Redesigning a nanobody against an Asp23/Gls24 family protein

A threonine, in a loop between a helix and a strand, lay at the heart of the site on this target, an Asp23/Gls24 family envelope stress response protein from Pseudonocardiaceae. The binder was a 115-residue nanobody, numbered here sequentially and not by an antibody scheme.

Target sequence: MTARQDLTREILAALSKVDGLRPSTPSTVSAASWVPWDWDSLAVEIGEDLVRVQVVATKLPLPALLGKANAVIRPVLARTELATARLEIVVTDVDRTAFKRDSRHRSDA

Starting nanobody: QLQLVESGGGLVQAGGSMRLSCAASRNTALDVFGWHRQAPGKQRELVAKIYDGDTFYADSVKGRFTISRDNTKNTVYLQMNSLKVEDTAVYYCAAVDFEGNDQYWGQGTQVTVSS

Predicted structure:
Amino acid sequence: MTARQDLTREILAALSKVDGLRPSTPSTVSAASWVPWDWDSLAVEIGEDLVRVQVVATKLPLPALLGKANAVIRPVLARTELATARLEIVVTDVDRTAFKRDSRHRSDA
Amino acid sequence: QLQLVESGGGLVQAGGSMRLSCAASRNTALDVFGWHRQAPGKQRELVAKIYDGDTFYADSVKGRFTISRDNTKNTVYLQMNSLKVEDTAVYYCAAVDFEGNDQYWGQGTQVTVSS
Repeated sequence: MTARQDLTREILAALSKVDGLRPSTPSTVSAASWVPWDWDSLAVEIGEDLVRVQVVATKLPLPALLGKANAVIRPVLARTELATARLEIVVTDVDRTAFKRDSRHRSDA
Repeated sequence: QLQLVESGGGLVQAGGSMRLSCAASRNTALDVFGWHRQAPGKQRELVAKIYDGDTFYADSVKGRFTISRDNTKNTVYLQMNSLKVEDTAVYYCAAVDFEGNDQYWGQGTQVTVSS
């Protein structure tokens, strides 16, 4: 397993801790669900001096969610040779569920 | 605007030593410091980084270069020993602020190692 594959997996693991963001997956991947392996890795691009992570927002507001994403992803990069690389978190879509009533005020059981 | 100010570069004979300094112009909490270098005709490369005491060195400088940080001064240093002609480059200080997701670069300082 390569160092880039390890870093990609660590970034995805960190992103999974951010409630309201998920990796952006191409729609063709959904239609081809029988095709094997980690399609979420396509959301992470690791370049020489740039890490780009494509996400879908399922909650608002975006500045708060992106702040959380920075806070969990930057330490992952900081332990590698990409510690000073640029990090771009690109919101490719906002899921309809993000426009529902503020979930922090939700009264559930 | 936050600026990184490098100092300490210059001319040194092979086998010699040199210490570079990089200070942030504001009292802002920076999370990561790194030193990069760019030799003529080559791509910029990471030489060393420091994050919360955790360090990284490029293979070409391991055992010869040491990065350190003075948290009280928001200053980072690069101690360069046993210098070789191939260490000749412009050295750039870089820093990352996690909260703002901001990356900063210094103007660069020339290090020239003569034989």

That threonine, target T84, made hydrogen bonds with binder H36 and Q103 and rested against binder A94 and V96. Along the target's helix, CDR3 covered N70, R74, P75 and A78, while CDR2 reached A78, R79 and the loop beyond. Each round changed the best design so far, called the incumbent, and was compared with it. All structures and effects described here were computed from predictions of the binding interface, not measured.

Round 1. The change Y51V replaced a CDR2 tyrosine that lay against target A78 and R79. The variant was predicted to bind far more weakly, and it could not be placed reliably on the target. Valine was probably too short to cover the helix as the ring had.

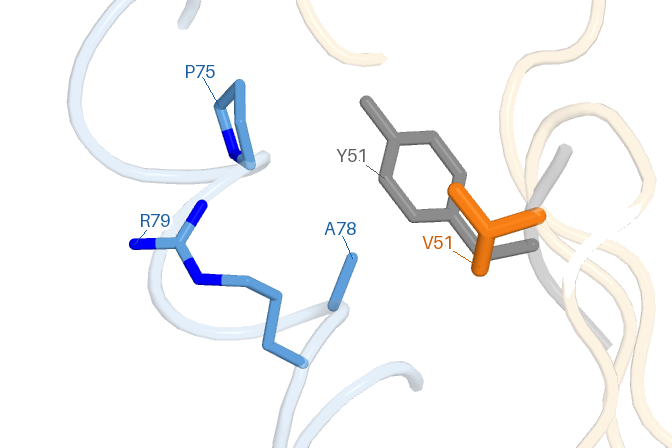
Y51V near target P75, A78 and R79, with the old side chain in gray, the new one in orange and target residues in blue. In every panel, a dashed line is a polar contact in that particular model; some don't hold up in repeat predictions, and the text doesn't count them.

Round 2. E99Y/N101Y put two tyrosines into CDR3. Binder E99 only grazed target N70, whereas N101 touched it and made hydrogen bonds to target R74 and the L87 backbone. The pair was computed to be strongly unfavorable, with no dependable binding geometry. Losing the asparagine's hydrogen bonds was a plausible cause, though neither change was tested alone.

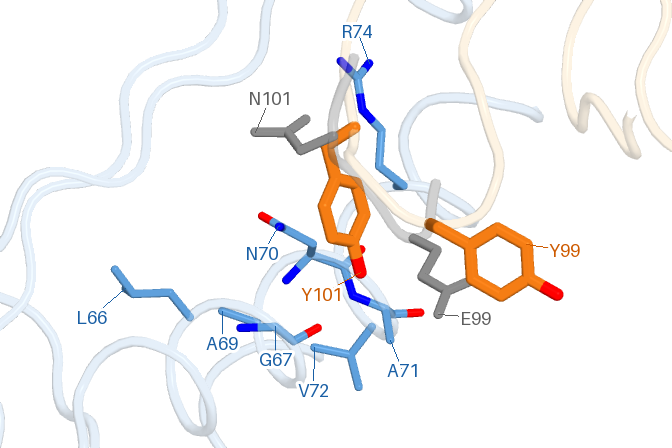
E99Y/N101Y laid onto the earlier pose, near target residues including N70 and R74.

Round 3. F56P/F98L removed two phenylalanines, one in CDR2 against target E81 and one in CDR3 across target R74, P75 and A78. The modelled interface deteriorated sharply, leaving no trustworthy contacts to inspect. Proline may have distorted the CDR2 backbone, leucine may have covered too little of the helix, or both.

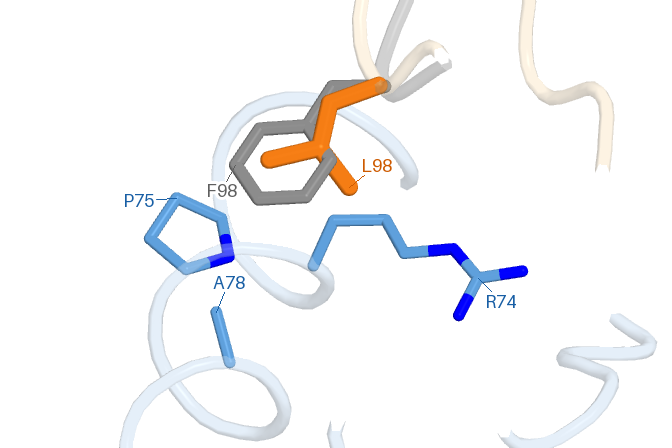
F98L superimposed on the earlier pose, beside target R74, P75 and A78.

Round 4. In CDR1, F33W enlarged a ring that only brushed target T84. Predicted binding was much weaker, and the nanobody's placement became uncertain. So slight a contact explained little, although the larger ring might have disturbed the nanobody's own packing.

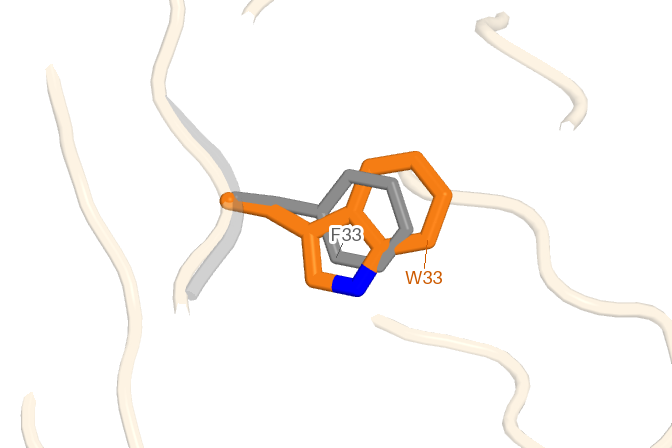
F33W laid onto the earlier pose, with no target residue near enough to draw.

Round 5. G53E added an acidic side chain at a CDR2 glycine that had no consistent contact with the target. This was computed to be highly unfavorable and gave no credible complex. The contacts offered no explanation, but glycine can adopt backbone angles that other residues resist, and the loop may have needed them.

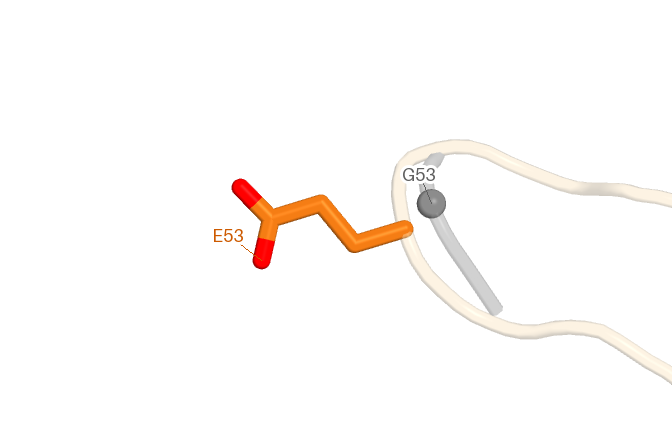
G53E on the earlier pose, with no target residue in drawing range.

Round 6. F56L exchanged the CDR2 ring resting on target E81 for a branched aliphatic side chain. The modelled interface improved, and this design became the incumbent. Binder L56 kept the contact with target E81 and also met T80. Leucine probably fitted the start of this loop better than a broad, flat ring did.

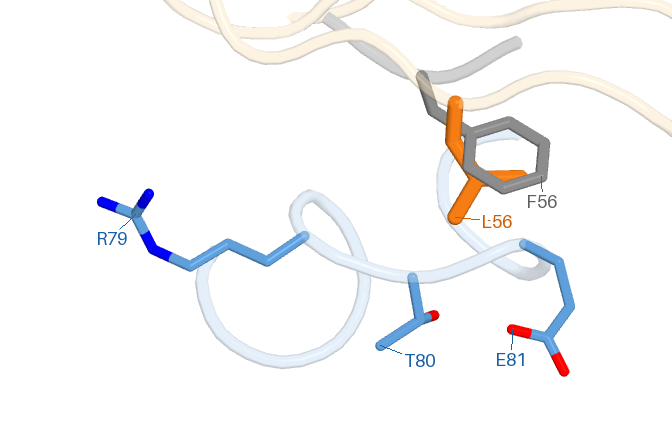
F56L beside target R79, T80 and E81.

Round 7. With L56 carried forward, F98K put a lysine where the CDR3 ring had spanned target R74, P75 and A78. The variant was predicted to bind much more weakly and had no well-defined position on the target. Lysine likely gave up a broad nonpolar contact while bringing positive charge toward target R74.

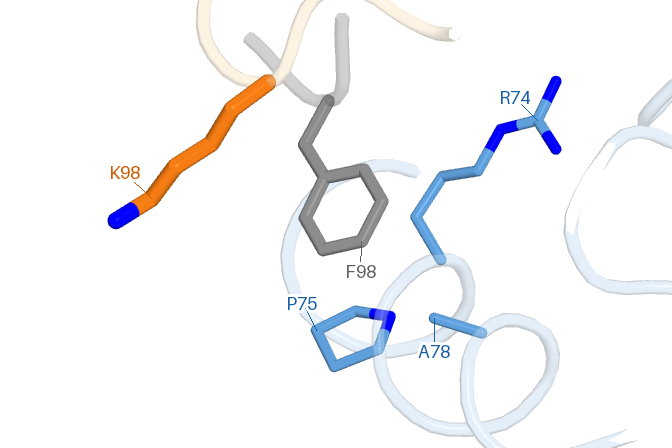
F98K overlaid on the earlier pose, with target R74, P75 and A78.

Round 8. Y51I placed isoleucine at the CDR2 position that touched target A78 and R79. The change was computed to be very unfavorable, and its contacts could not be assigned with confidence. Together with the valine result, this suggested that a branched hydrophobic side chain could not replace tyrosine's reach and flat face.

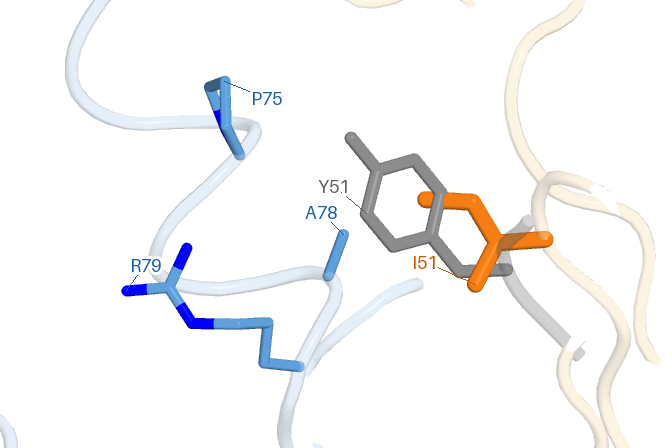
Y51I next to target P75, A78 and R79.

Round 9. D54W replaced a CDR2 aspartate that, in the incumbent, formed a salt bridge with target R79. The modelled interface deteriorated severely, and no reliable arrangement emerged. Tryptophan removed the negative charge and added considerable bulk, either of which could have unsettled the loop beside the arginine.

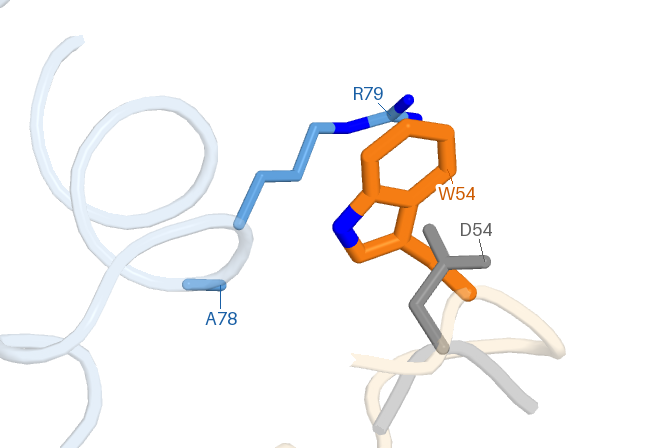
D54W alongside target A78 and R79.

Round 10. Y51K/F98L altered both binder rings that met target A78, the tyrosine also touching target R79 and the phenylalanine R74 and P75. Far weaker binding was predicted, without a convincing placement. The lysine may have been repelled by target R79, but its effect could not be separated from that of the leucine.

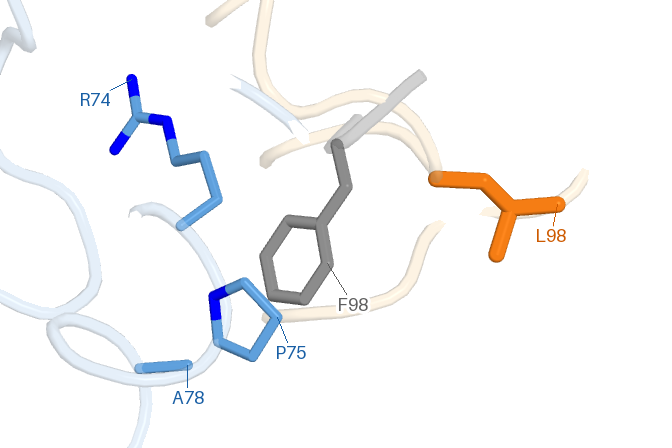
F98L set onto the earlier pose, near target R74, P75 and A78.

Round 11. V96Y/F98I redistributed bulk within CDR3, where V96 sat against target R74 and T84, and F98 against target R74, P75 and A78. The combination was computed to be strongly unfavorable, and the complex was too uncertain to interpret. Tyrosine might have crowded a space suited to valine, while isoleucine might have left part of the helix uncovered.

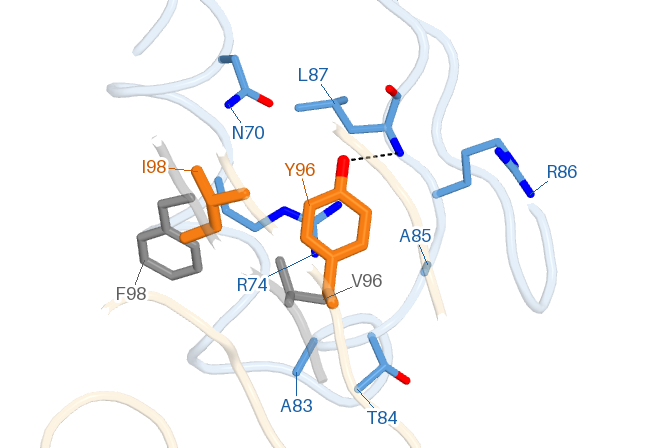
V96Y/F98I among target N70, R74 and the stretch from A83 to L87.

Round 12. D54E/Q103R lengthened the CDR2 acid paired with target R79 and replaced a CDR3 glutamine that hydrogen-bonded to the backbone of target T84. The variant was predicted to bind more tightly, and both changes joined L56 in the incumbent. Binder E54 preserved the salt bridge. Binder R103 kept the backbone hydrogen bond, gained a salt bridge with target D49 and lay along target A85 and R86. These additions may have outweighed the nearby positive charge of R86, although neither change was isolated, so the gain belonged to the pair.

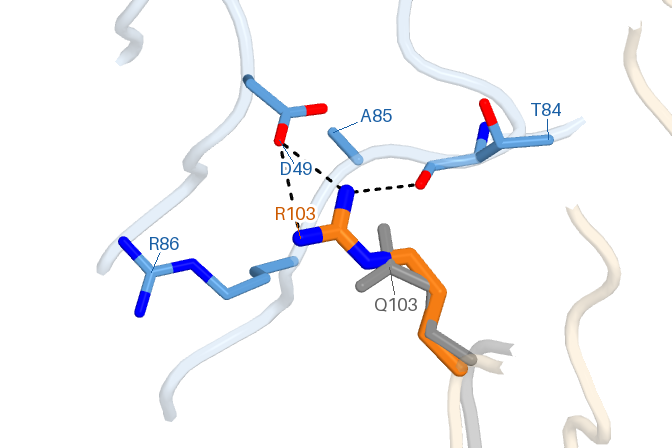
Q103R with target D49, T84, A85 and R86.

Round 13. R103W substituted tryptophan for the arginine that engaged target D49, the T84 backbone, A85 and R86. The modelled interface deteriorated greatly. The tryptophan retained only the contact with target R86. Elsewhere, the backbone of binder F98 gained a hydrogen bond to target N70, while binder N101 lost its bond to target R74. A large ring apparently could not make up for the missing charge pair and hydrogen bonding.

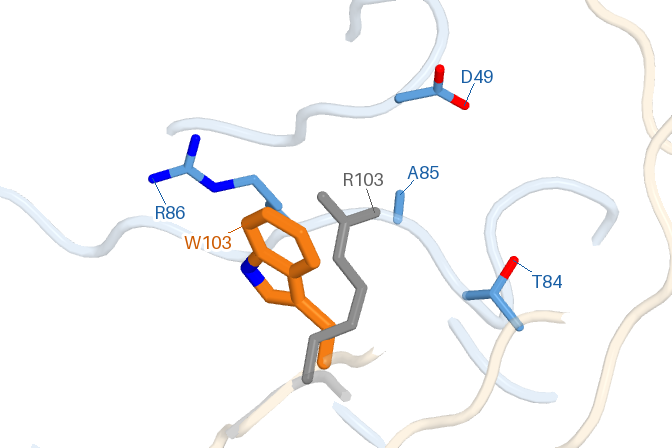
R103W beside target D49, T84, A85 and R86.

Round 14. Y51E introduced an acid in place of the tyrosine lying on target A78 and R79. It was computed to be highly unfavorable, with no secure placement. Although glutamate can pair with arginine, binder E54 already served target R79, and the ring's packing probably mattered more than another negative charge.

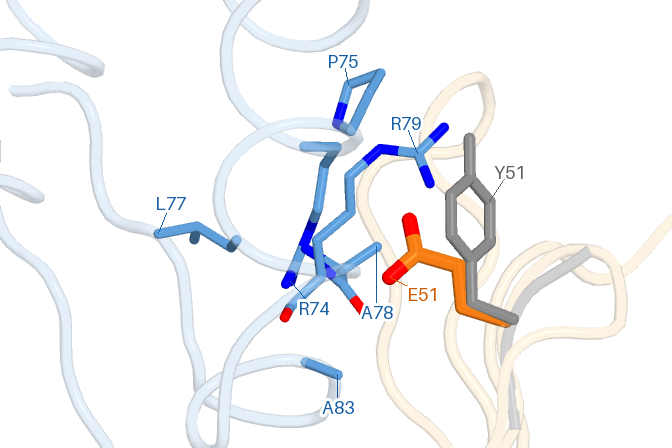
Y51E laid onto the earlier pose, near target residues including P75, A78 and R79.

Round 15. F98L/N101S shrank two CDR3 side chains. F98 had covered target R74, P75 and A78, while N101 had hydrogen-bonded to target N70, R74 and the L87 backbone. The design was predicted to bind far more weakly, and its orientation was unresolved. Serine may have been too short to bridge helix and strand, though losing the ring could also have been responsible.

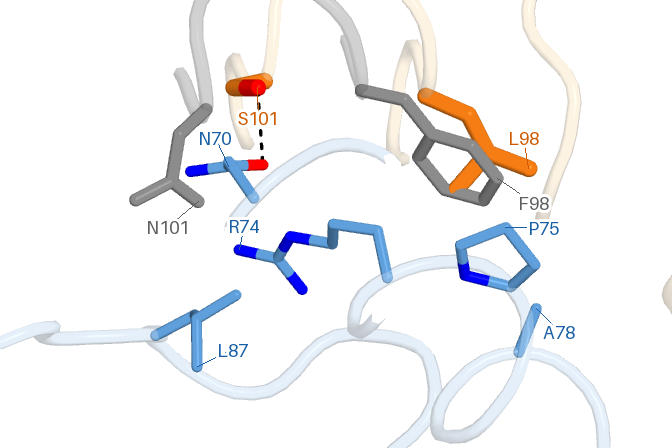
F98L/N101S with target N70, R74, P75, A78 and L87.

Round 16. L56R/R103Y replaced the leucine on target T80 and E81, along with the arginine that reached target D49 and T84 through R86. The modelled interface deteriorated badly, and no new contacts could be trusted. Any attraction between the new arginine and target E81 seemingly failed to offset the loss of the leucine's fit, the D49 salt bridge, or both.

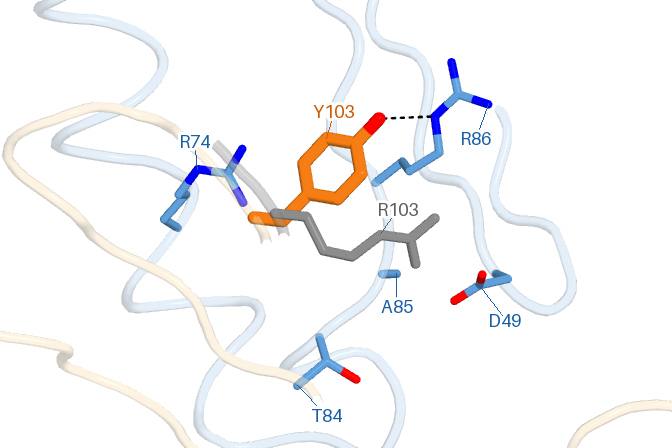
R103Y near target D49, R74, T84, A85 and R86.

Round 17. Y51I/V96E changed the tyrosine on target A78 and R79 and the valine against target R74 and T84. Much weaker binding was predicted. The nanobody adopted a different pose, with binder I51 against target F99, and binder E96 forming a salt bridge with target R96 while close to the like charge of target D93. These contacts lay outside the original site, so they probably reflected the loss of the earlier fit more than any useful new pairing.

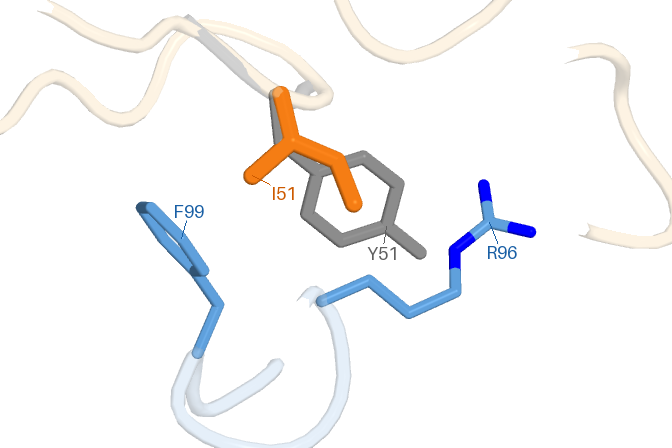
Y51I with the old binder laid onto the new pose, beside target R96 and F99.

The best design overall was that of round 12, carrying F56L/D54E/Q103R. It was predicted to bind far more tightly than the starting nanobody, though its interface was modelled with only moderate confidence.

Final nanobody: QLQLVESGGGLVQAGGSMRLSCAASRNTALDVFGWHRQAPGKQRELVAKIYDGETLYADSVKGRFTISRDNTKNTVYLQMNSLKVEDTAVYYCAAVDFEGNDRYWGQGTQVTVSS

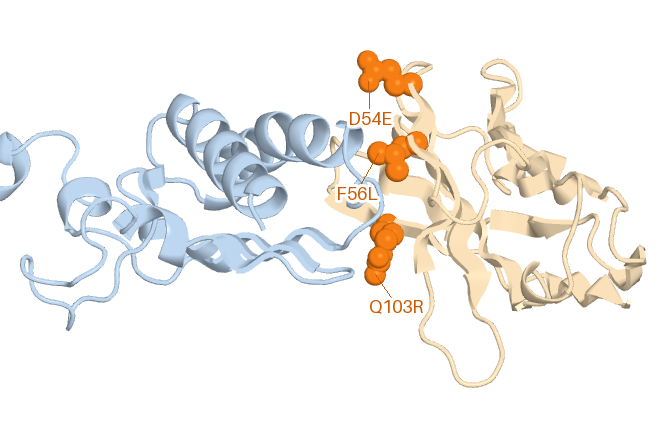
The whole final complex, with the target in pale blue, the binder in pale orange and the side chains changed from the start as orange spheres.

The predictions favored a binder that covered the target's helix with aromatic rings, Y51 and F98, and flanked them with complementary charges: an acid at binder position 54 for target R79 and an arginine at 103 for target D49. At binder position 56, leucine suited target T80 and E81 better than phenylalanine. The best design also kept compact V96 against target R74 and T84, and polar N101 between helix and strand, though these were only ever changed alongside other positions. Binder V32, H36, L46, K49 and A94 supplied further contacts but went untested.

The changes to avoid, by these predictions, were aliphatic or charged replacements for the rings at binder positions 51 and 98, and tryptophan in place of either salt-bridging residue. Binder F33 and G53 were also better retained than replaced as tried, despite having little or no contact with the target.